Scientist: The surface this minibinder covers is a helix, with neighbouring strands and loops, on a bacterial Rrf2 family transcriptional regulator.

The target is: MASVNTQFSIAVHVMTAIAHHDGIFASEILAGSVNANPVFVKRILVKLSKAKLAKTTVGKSGGYGLARSPKSISLLDIYSAVNPPDAFAIHTYPVRKECVVSSNIKEVMSDILVDTQEAVHRELRQTTLADVVAKIRARSD

The starting binder, 72 residues long, is: NNYSPEEQAILRELGRVLDRVLKLINKVIDAEADPDAPPSLRRALEAGLRTATPIAEALEDAFDEAQRRRNQ

Folding the sequences together gives this model.
């Protein structure tokens, strides 16, 4: 729960570093860019590799490049690859049948949170890895 | 890095297992992309990945539990 944005942000960071330098990088180098323990970056690389967003090249070092063009990779693709838990959870205390709020609030909140999550997905779908790289390059000029 | 000795030991083993998982993923993908690869090779590599993945997950859970105990 607490790490949902951390895993996603690490994944975008790793993918952006690969795309920006247009290269193939060992997991240790990517961990250095994130400035995090390499094990946590390796966890993310497993997810990205399973989703076919990152791939290795041949070699005993096991370097990583992009599996697809940055223009074809949405932030939603990366978000789905890390598959974070939802940011909000609905409580599970028993329903008090005599109370109209207690009888209905979980369904009402569930509908609201579904709409909220769909809005998040829609925004992430509209931004590509190429867009993120362009924004980084614009800030370095 | 403010990890306890227990947390550090778990991270070392998790790192080793994740390296193996990454290698297996790469081999599965290579076998998928190679039209000459025998289907039995792909199936064996996928079975290996299915075996190794829960080990990594168990070590992740152990790390999270150790961290929760220390942070209480």
């Amino acid at each position: 729960m607490a790490s949902v944005n951390t895993q996603f942000s690490i994944a975008v960071h790793v993918m952006t570093a690969i795309a920006h330098h247009d290269g193939i990088f060992a997991s240790e180098i990517l961990a250095g860019s994130v400035n995090a323990n390499p094990v946590f970056v390796k966890r993310i690389l497993v997810k990205l590799s399973k989703a076919k967003l990152a791939k290795t090249t041949v070699g005993k070092s096991g370097g990583y490049g992009l599996a697809r063009s940055p223009k074809s990779i949405s932030l939603l693709d990366i978000y789905s690859a890390v598959n974070p838990p939802d940011a909000f959870a609905i409580h599970t205390y028993p329903v008090r049948k005599e109370c109209v709020v207690s009888s209905n609030i979980k369904e009402v909140m569930s509908d609201i949170l579904v709409d909220t999550q769909e809005a998040v997905h829609r925004e992430l779908r509209q931004t590509t890895l190429a867009d993120v790289v362009a924004k980084i390059r614009a800030r370095s000029d | 890095n403010n990890y306890s000795p227990e947390e550090q030991a778990i991270l070392r083993e998790l790192g080793r297992v994740l390296d193996r998982v990454l290698k297996l993923i790469n081999k599965v993908i290579d076998a998928e992309a190679d039209p000459d690869a025998p289907p039995s090779l792909r199936r064996a590599l996928e079975a290996g990945l299915r075996t190794a993945t829960p080990i990594a997950e168990a070590l992740e859970d152990a790390f999270d539990e150790a961290q929760r105990r220390r942070n209480q």

How do they meet?

Colleague: The binder's first helix lies along target Val39, Phe40, Lys42, Arg43 and Val46, reaching Lys52 and Thr56. Its second helix also meets target Phe40 and Arg43. All structures, and all judgments of whether a mutation raises, lowers or preserves binding, are computed rather than measured.

Scientist: With the start as our working design, what does L18V do? Binder Leu18, in the first helix, rests against target Lys42 and Arg43.

Colleague: Computed binding goes down sharply. Valine still touches both, but other binder residues lose contacts with target Val39, Lys42 and Leu45. The shorter, beta-branched side chain may seat the helix less well.

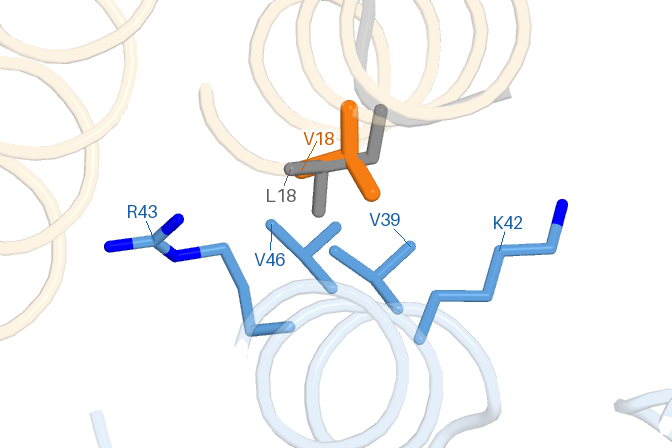
L18V is shown with the old side chain gray, the new one orange, and target Val39, Lys42, Arg43 and Val46 blue. These views use one predicted model apiece and draw its polar contacts as dashes; the text follows the consensus of the predictions, so the two can differ.

Scientist: And L14M/L18K/D19G? Besides Leu18, this replaces binder Leu14, which touches target Val39, and binder Asp19, which forms a salt bridge with target Lys42.

Colleague: Predicted affinity falls steeply, and no reliable placement emerges. Lysine may be repelled by the basic patch and glycine may loosen the helix, but their effects cannot be separated.

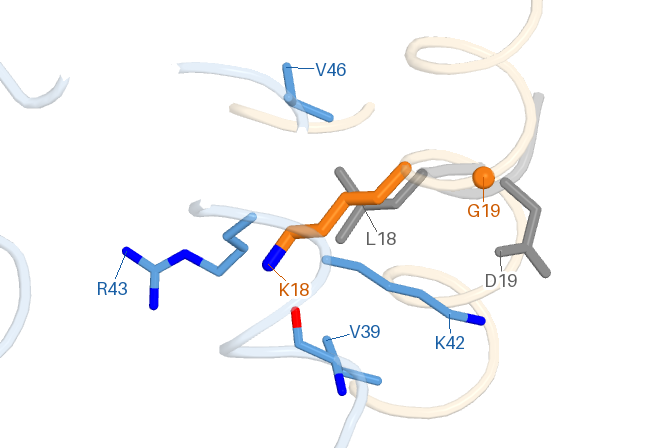
L18K and D19G are overlaid on the earlier pose, beside target Val39, Lys42, Arg43 and Val46.

Scientist: Binder Leu22 nestles among target Lys42, Leu45, Val46 and Tyr64. How does L22H fare?

Colleague: The modelled interaction gets much weaker. Histidine hydrogen-bonds to target Tyr64 and reaches Thr56, but leaves Lys42. A polar ring probably suits this largely greasy site poorly.

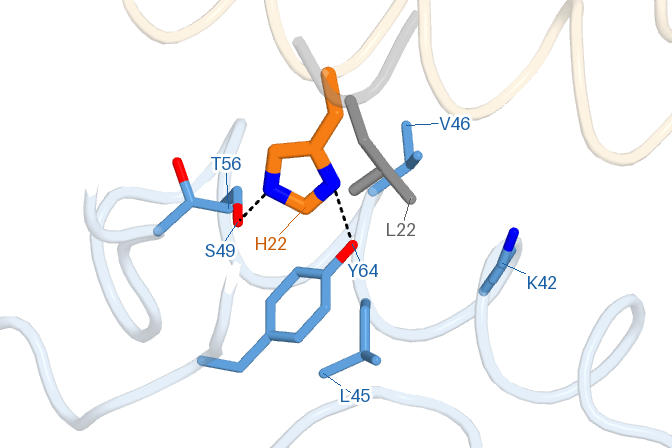
L22H appears among target Lys42, Leu45, Val46, Thr56 and Tyr64.

Scientist: A turn along, binder Ile25 contacts target Val46, Ser49 and Lys50. What about I25M?

Colleague: It is predicted to weaken binding. Methionine keeps target Ser49 and Lys50 but loses Val46, suggesting that isoleucine's branch supplies useful hydrophobic contact.

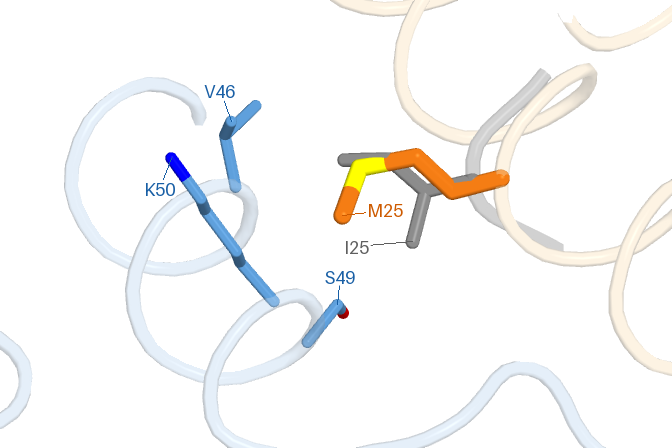
I25M faces target Val46, Ser49 and Lys50.

Scientist: And an aromatic ring at the same site, I25F?

Colleague: Computed binding goes far down. Of those three target residues, phenylalanine touches only Lys50. Binder Asn26 gains a hydrogen bond to the target Thr56 backbone, but the ring seems too bulky to settle in.

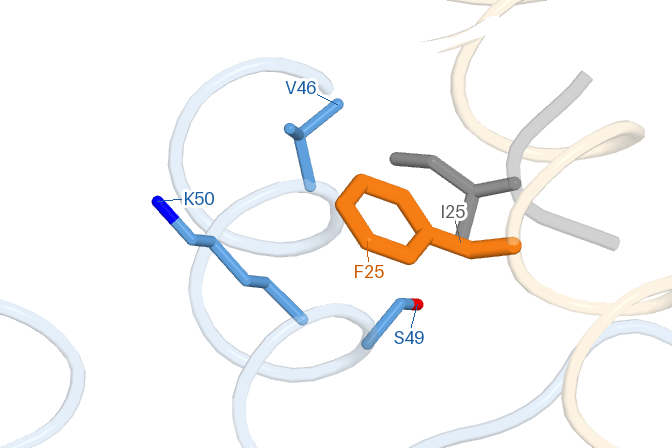
I25F is drawn with target Val46, Ser49 and Lys50.

Scientist: In the second helix, binder Glu60 lies against target Arg43 and forms a salt bridge with it. What happens with E60D?

Colleague: Predicted affinity holds about level. Aspartate keeps both interactions, so the shorter acid apparently reaches well enough. The working design remains the start.

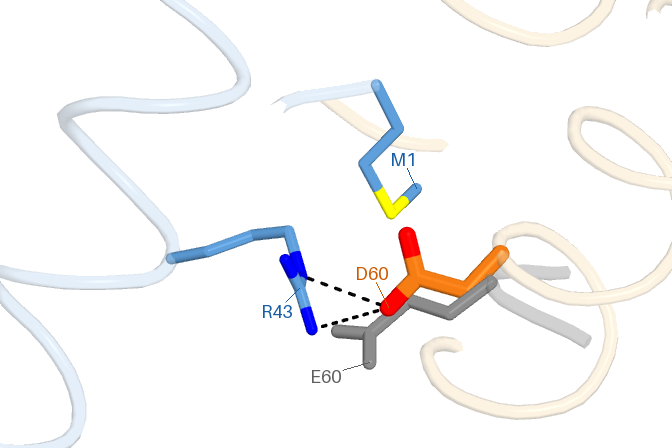
E60D is shown with target Met1 and Arg43.

Scientist: What of L11Q/L18P/E32L? Binder Leu11 covers target Val39 and Phe40, binder Leu18 meets target Lys42 and Arg43, and binder Glu32 pairs with target Lys52.

Colleague: This mutant is predicted to weaken binding greatly, and its position on the target is uncertain. Proline could disrupt the first helix, while the other mutations remove a hydrophobic side chain and a charge. Any might contribute.

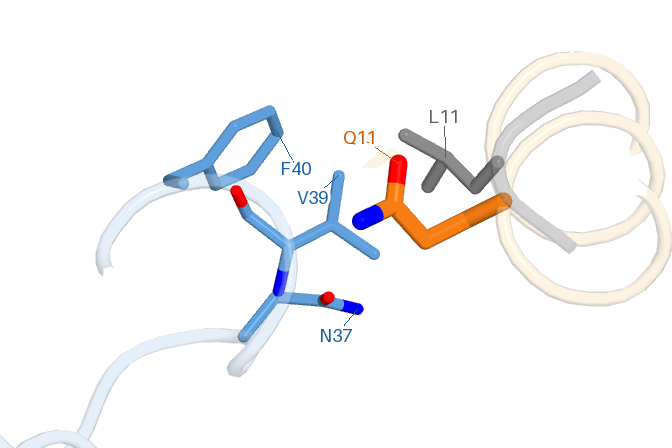
L11Q is superimposed on the earlier pose near target Asn37, Val39 and Phe40.

Scientist: What of G15D/N26D/E60Y? Binder Gly15 only grazes target Val39 and Lys42, binder Asn26 hydrogen-bonds to target Thr56, and binder Glu60 pairs with target Arg43.

Colleague: Predicted affinity rises, and this becomes the working design. Binder Asp15 touches target Val39 and forms a salt bridge with target Lys42, while binder Asp26 keeps the hydrogen bond. Binder Tyr60 lies against target Phe40 and Arg43, and binder Glu57 now pairs with that arginine. Added charge pairing and aromatic packing may both help, though no mutation can be credited alone.

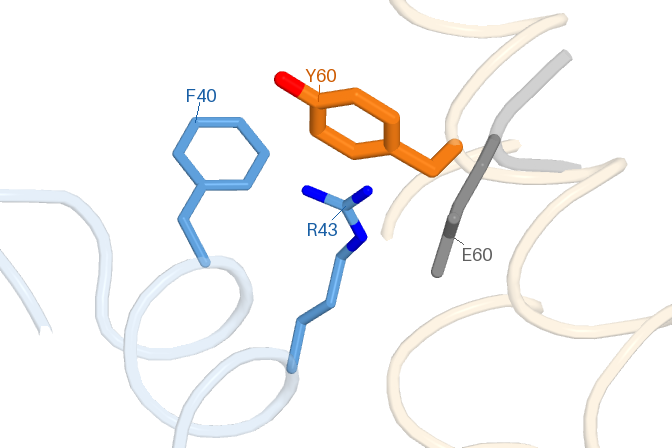
E60Y sits beside target Phe40 and Arg43.

Scientist: In that design, binder Tyr3, on a loop, just brushes target Asn37 and Phe40. What does Y3I do?

Colleague: Computed binding is essentially unchanged. Isoleucine only skims target Asn37, so this position probably contributes little. Tyrosine stays.

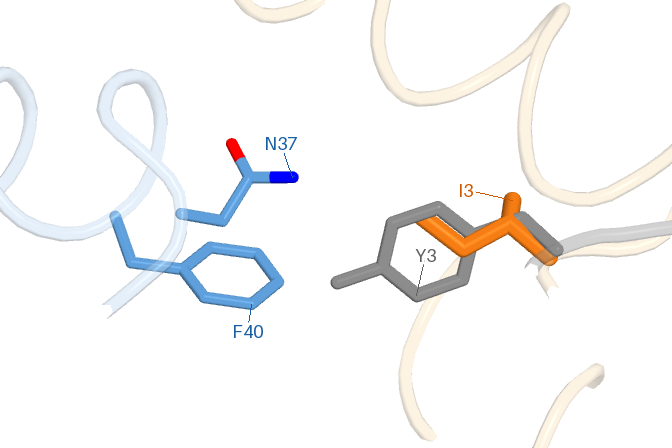
Y3I is pictured near target Asn37 and Phe40.

Scientist: Binder Phe63, in the second helix, presses against target Phe40. How about F63E?

Colleague: The modelled interaction gets far weaker. Glutamate finds no stable contact, the binder shifts, and its Leu18 loses target Arg43 and Val46. The two phenyl rings likely help anchor the arrangement.

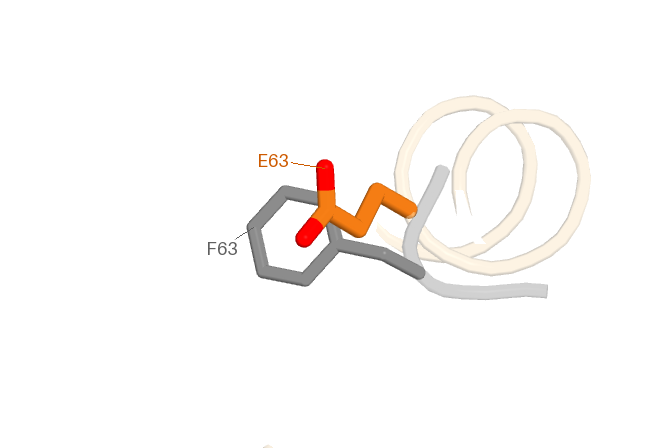
F63E is shown with the old binder overlaid on the new pose and no target residue close enough to draw.

Scientist: And L11F, where the binder's leucine covers target Val39 and Phe40?

Colleague: Predicted affinity falls a long way. Phenylalanine keeps target Val39 but trades Phe40 for Asn37, to which binder Tyr3 now hydrogen-bonds. Leucine presumably fits the hydrophobic pair better.

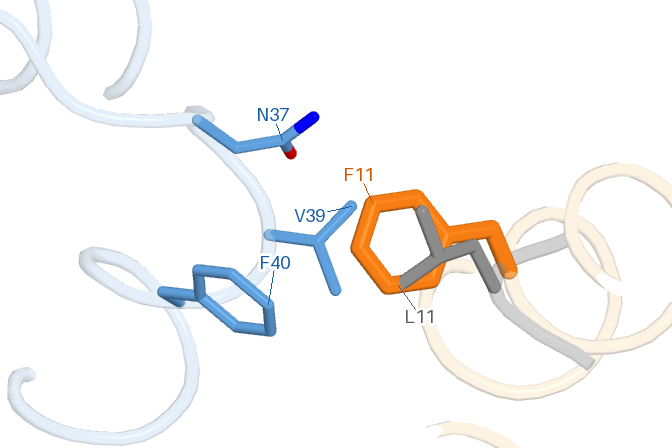
L11F appears with target Asn37, Val39 and Phe40.

Scientist: What about Y3L/L18K/L22F? Binder Tyr3 hardly reaches the target, binder Leu18 now contacts target Lys42, Arg43 and Val46, and binder Leu22 contacts target Lys42, Val46 and Tyr64.

Colleague: Computed binding goes down drastically, with no trustworthy pose to inspect. Charge repulsion at binder position 18 and crowding at 22 are plausible, but neither is isolated.

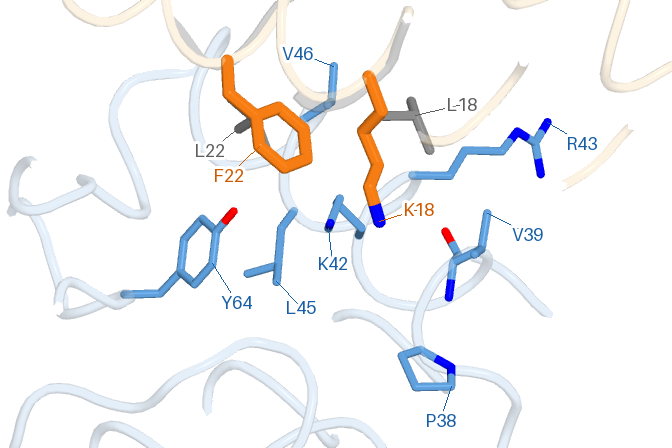
L22F and L18K are laid onto the earlier pose by target Lys42, Arg43, Leu45, Val46 and Tyr64.

Scientist: Binder Asp61, in the second helix, has no lasting target contact. What does D61K do?

Colleague: The modelled interaction stays about as strong. Lysine finds no partner either, which may be why reversing the charge is tolerated. It is not carried forward.

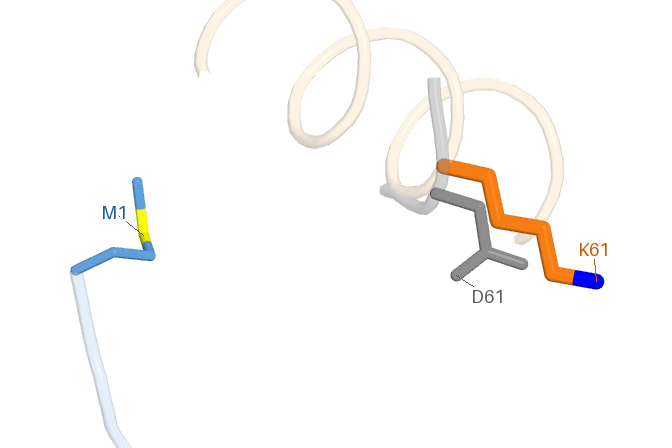
D61K is drawn with target Met1.

Scientist: And E57W, replacing the binder glutamate that forms a salt bridge with target Arg43?

Colleague: Predicted affinity falls. Tryptophan spreads over target Arg43, Val46 and Lys47, but the salt bridge goes, and binder Leu11 loses target Phe40. The added packing apparently fails to compensate.

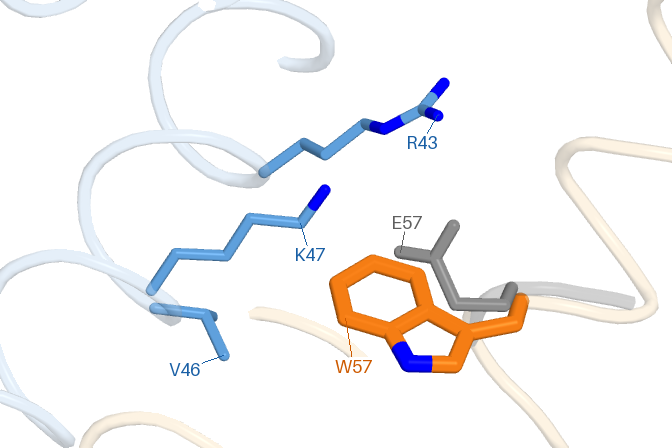
E57W lies by target Arg43, Val46 and Lys47.

Scientist: Binder Asp26 touches and hydrogen-bonds to Thr56 on a target strand. How does D26Q fare?

Colleague: Computed binding goes up, making this mutant the working design. Glutamine contacts target Lys55 and Thr56 and hydrogen-bonds to the latter's backbone. Binder Leu22, Lys23 and Ile29 gain contacts with target Leu45, Val58 and Lys52, respectively. The longer, neutral side chain probably fits the strand better.

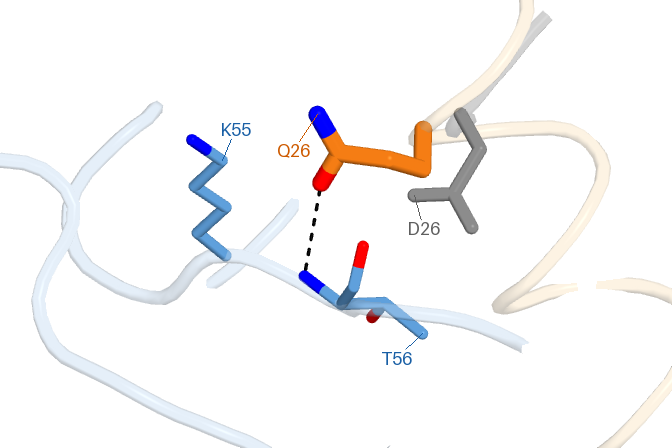
D26Q is shown beside target Lys55 and Thr56.

Scientist: With binder Leu22 again touching target Lys42, Leu45, Val46 and Tyr64, what does L22Y do?

Colleague: It is predicted to weaken binding severely. Tyrosine contacts target Thr56 and Tyr64 and hydrogen-bonds to the target Thr57 backbone, but abandons the target helix. Binder Gln26 also loses its backbone hydrogen bond. The ring seems too large for leucine's place.

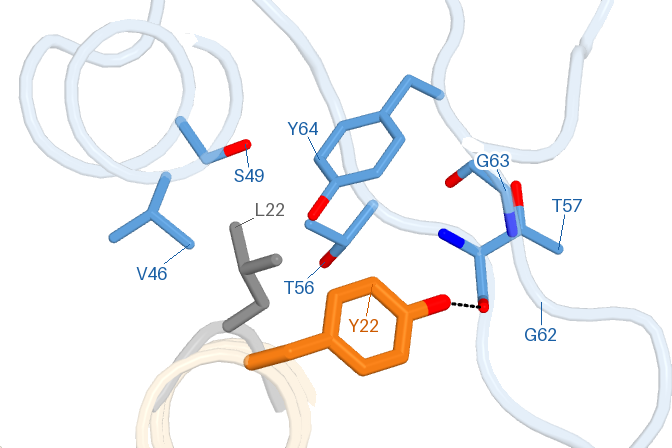
L22Y appears among target Val46, Thr56, Thr57 and Tyr64.

Scientist: And a small side chain for that leucine, L22S?

Colleague: The modelled interaction gets weaker. Serine scarcely reaches target Val46, Thr56 and Tyr64, and binder Gln26 trades its backbone hydrogen bond for another to target Thr56. Underfilling this site appears costly, though less so than inserting a ring.

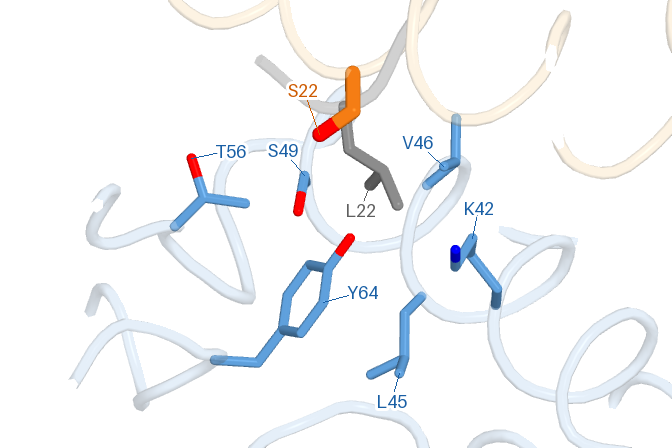
L22S is pictured with target Lys42, Leu45, Val46, Thr56 and Tyr64.

Scientist: Which design comes out best overall?

Colleague: The one carrying G15D/N26Q/E60Y relative to the start. Its predicted affinity is far higher, and its interface is modelled with confidence.

Its sequence is: NNYSPEEQAILRELDRVLDRVLKLIQKVIDAEADPDAPPSLRRALEAGLRTATPIAEALYDAFDEAQRRRNQ

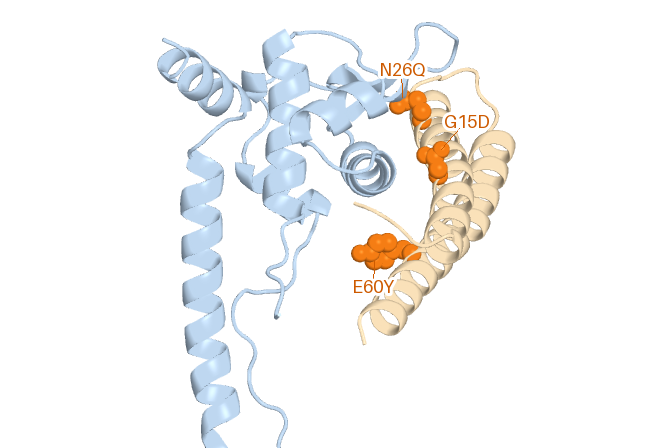
The whole final complex shows the target in pale blue and the binder in pale orange, with the G15D/N26Q/E60Y side chains as orange spheres.

Scientist: So what does this target want from a binder?

Colleague: The predictions favor a closely fitted aliphatic face on the binder's first helix: Leu11 over target Val39 and Phe40, Leu18 against target Lys42 and Arg43, and Leu22 and Ile25 around target Val46. They also favor binder Phe63 against target Phe40, an acid at binder position 57 near target Arg43, and binder Gln26 reaching the target Thr56 backbone. Binder Asp15 and Tyr60 suit the modelled interface, though they are supported only as part of a combination. Binder positions 3 and 61 look more tolerant.

The things to avoid are rings at binder positions 11, 22 and 25, methionine at 25, shorter side chains at 18 and 22, and an acid at 63. In these predictions, a new hydrogen bond does not make up for a poorer hydrophobic fit.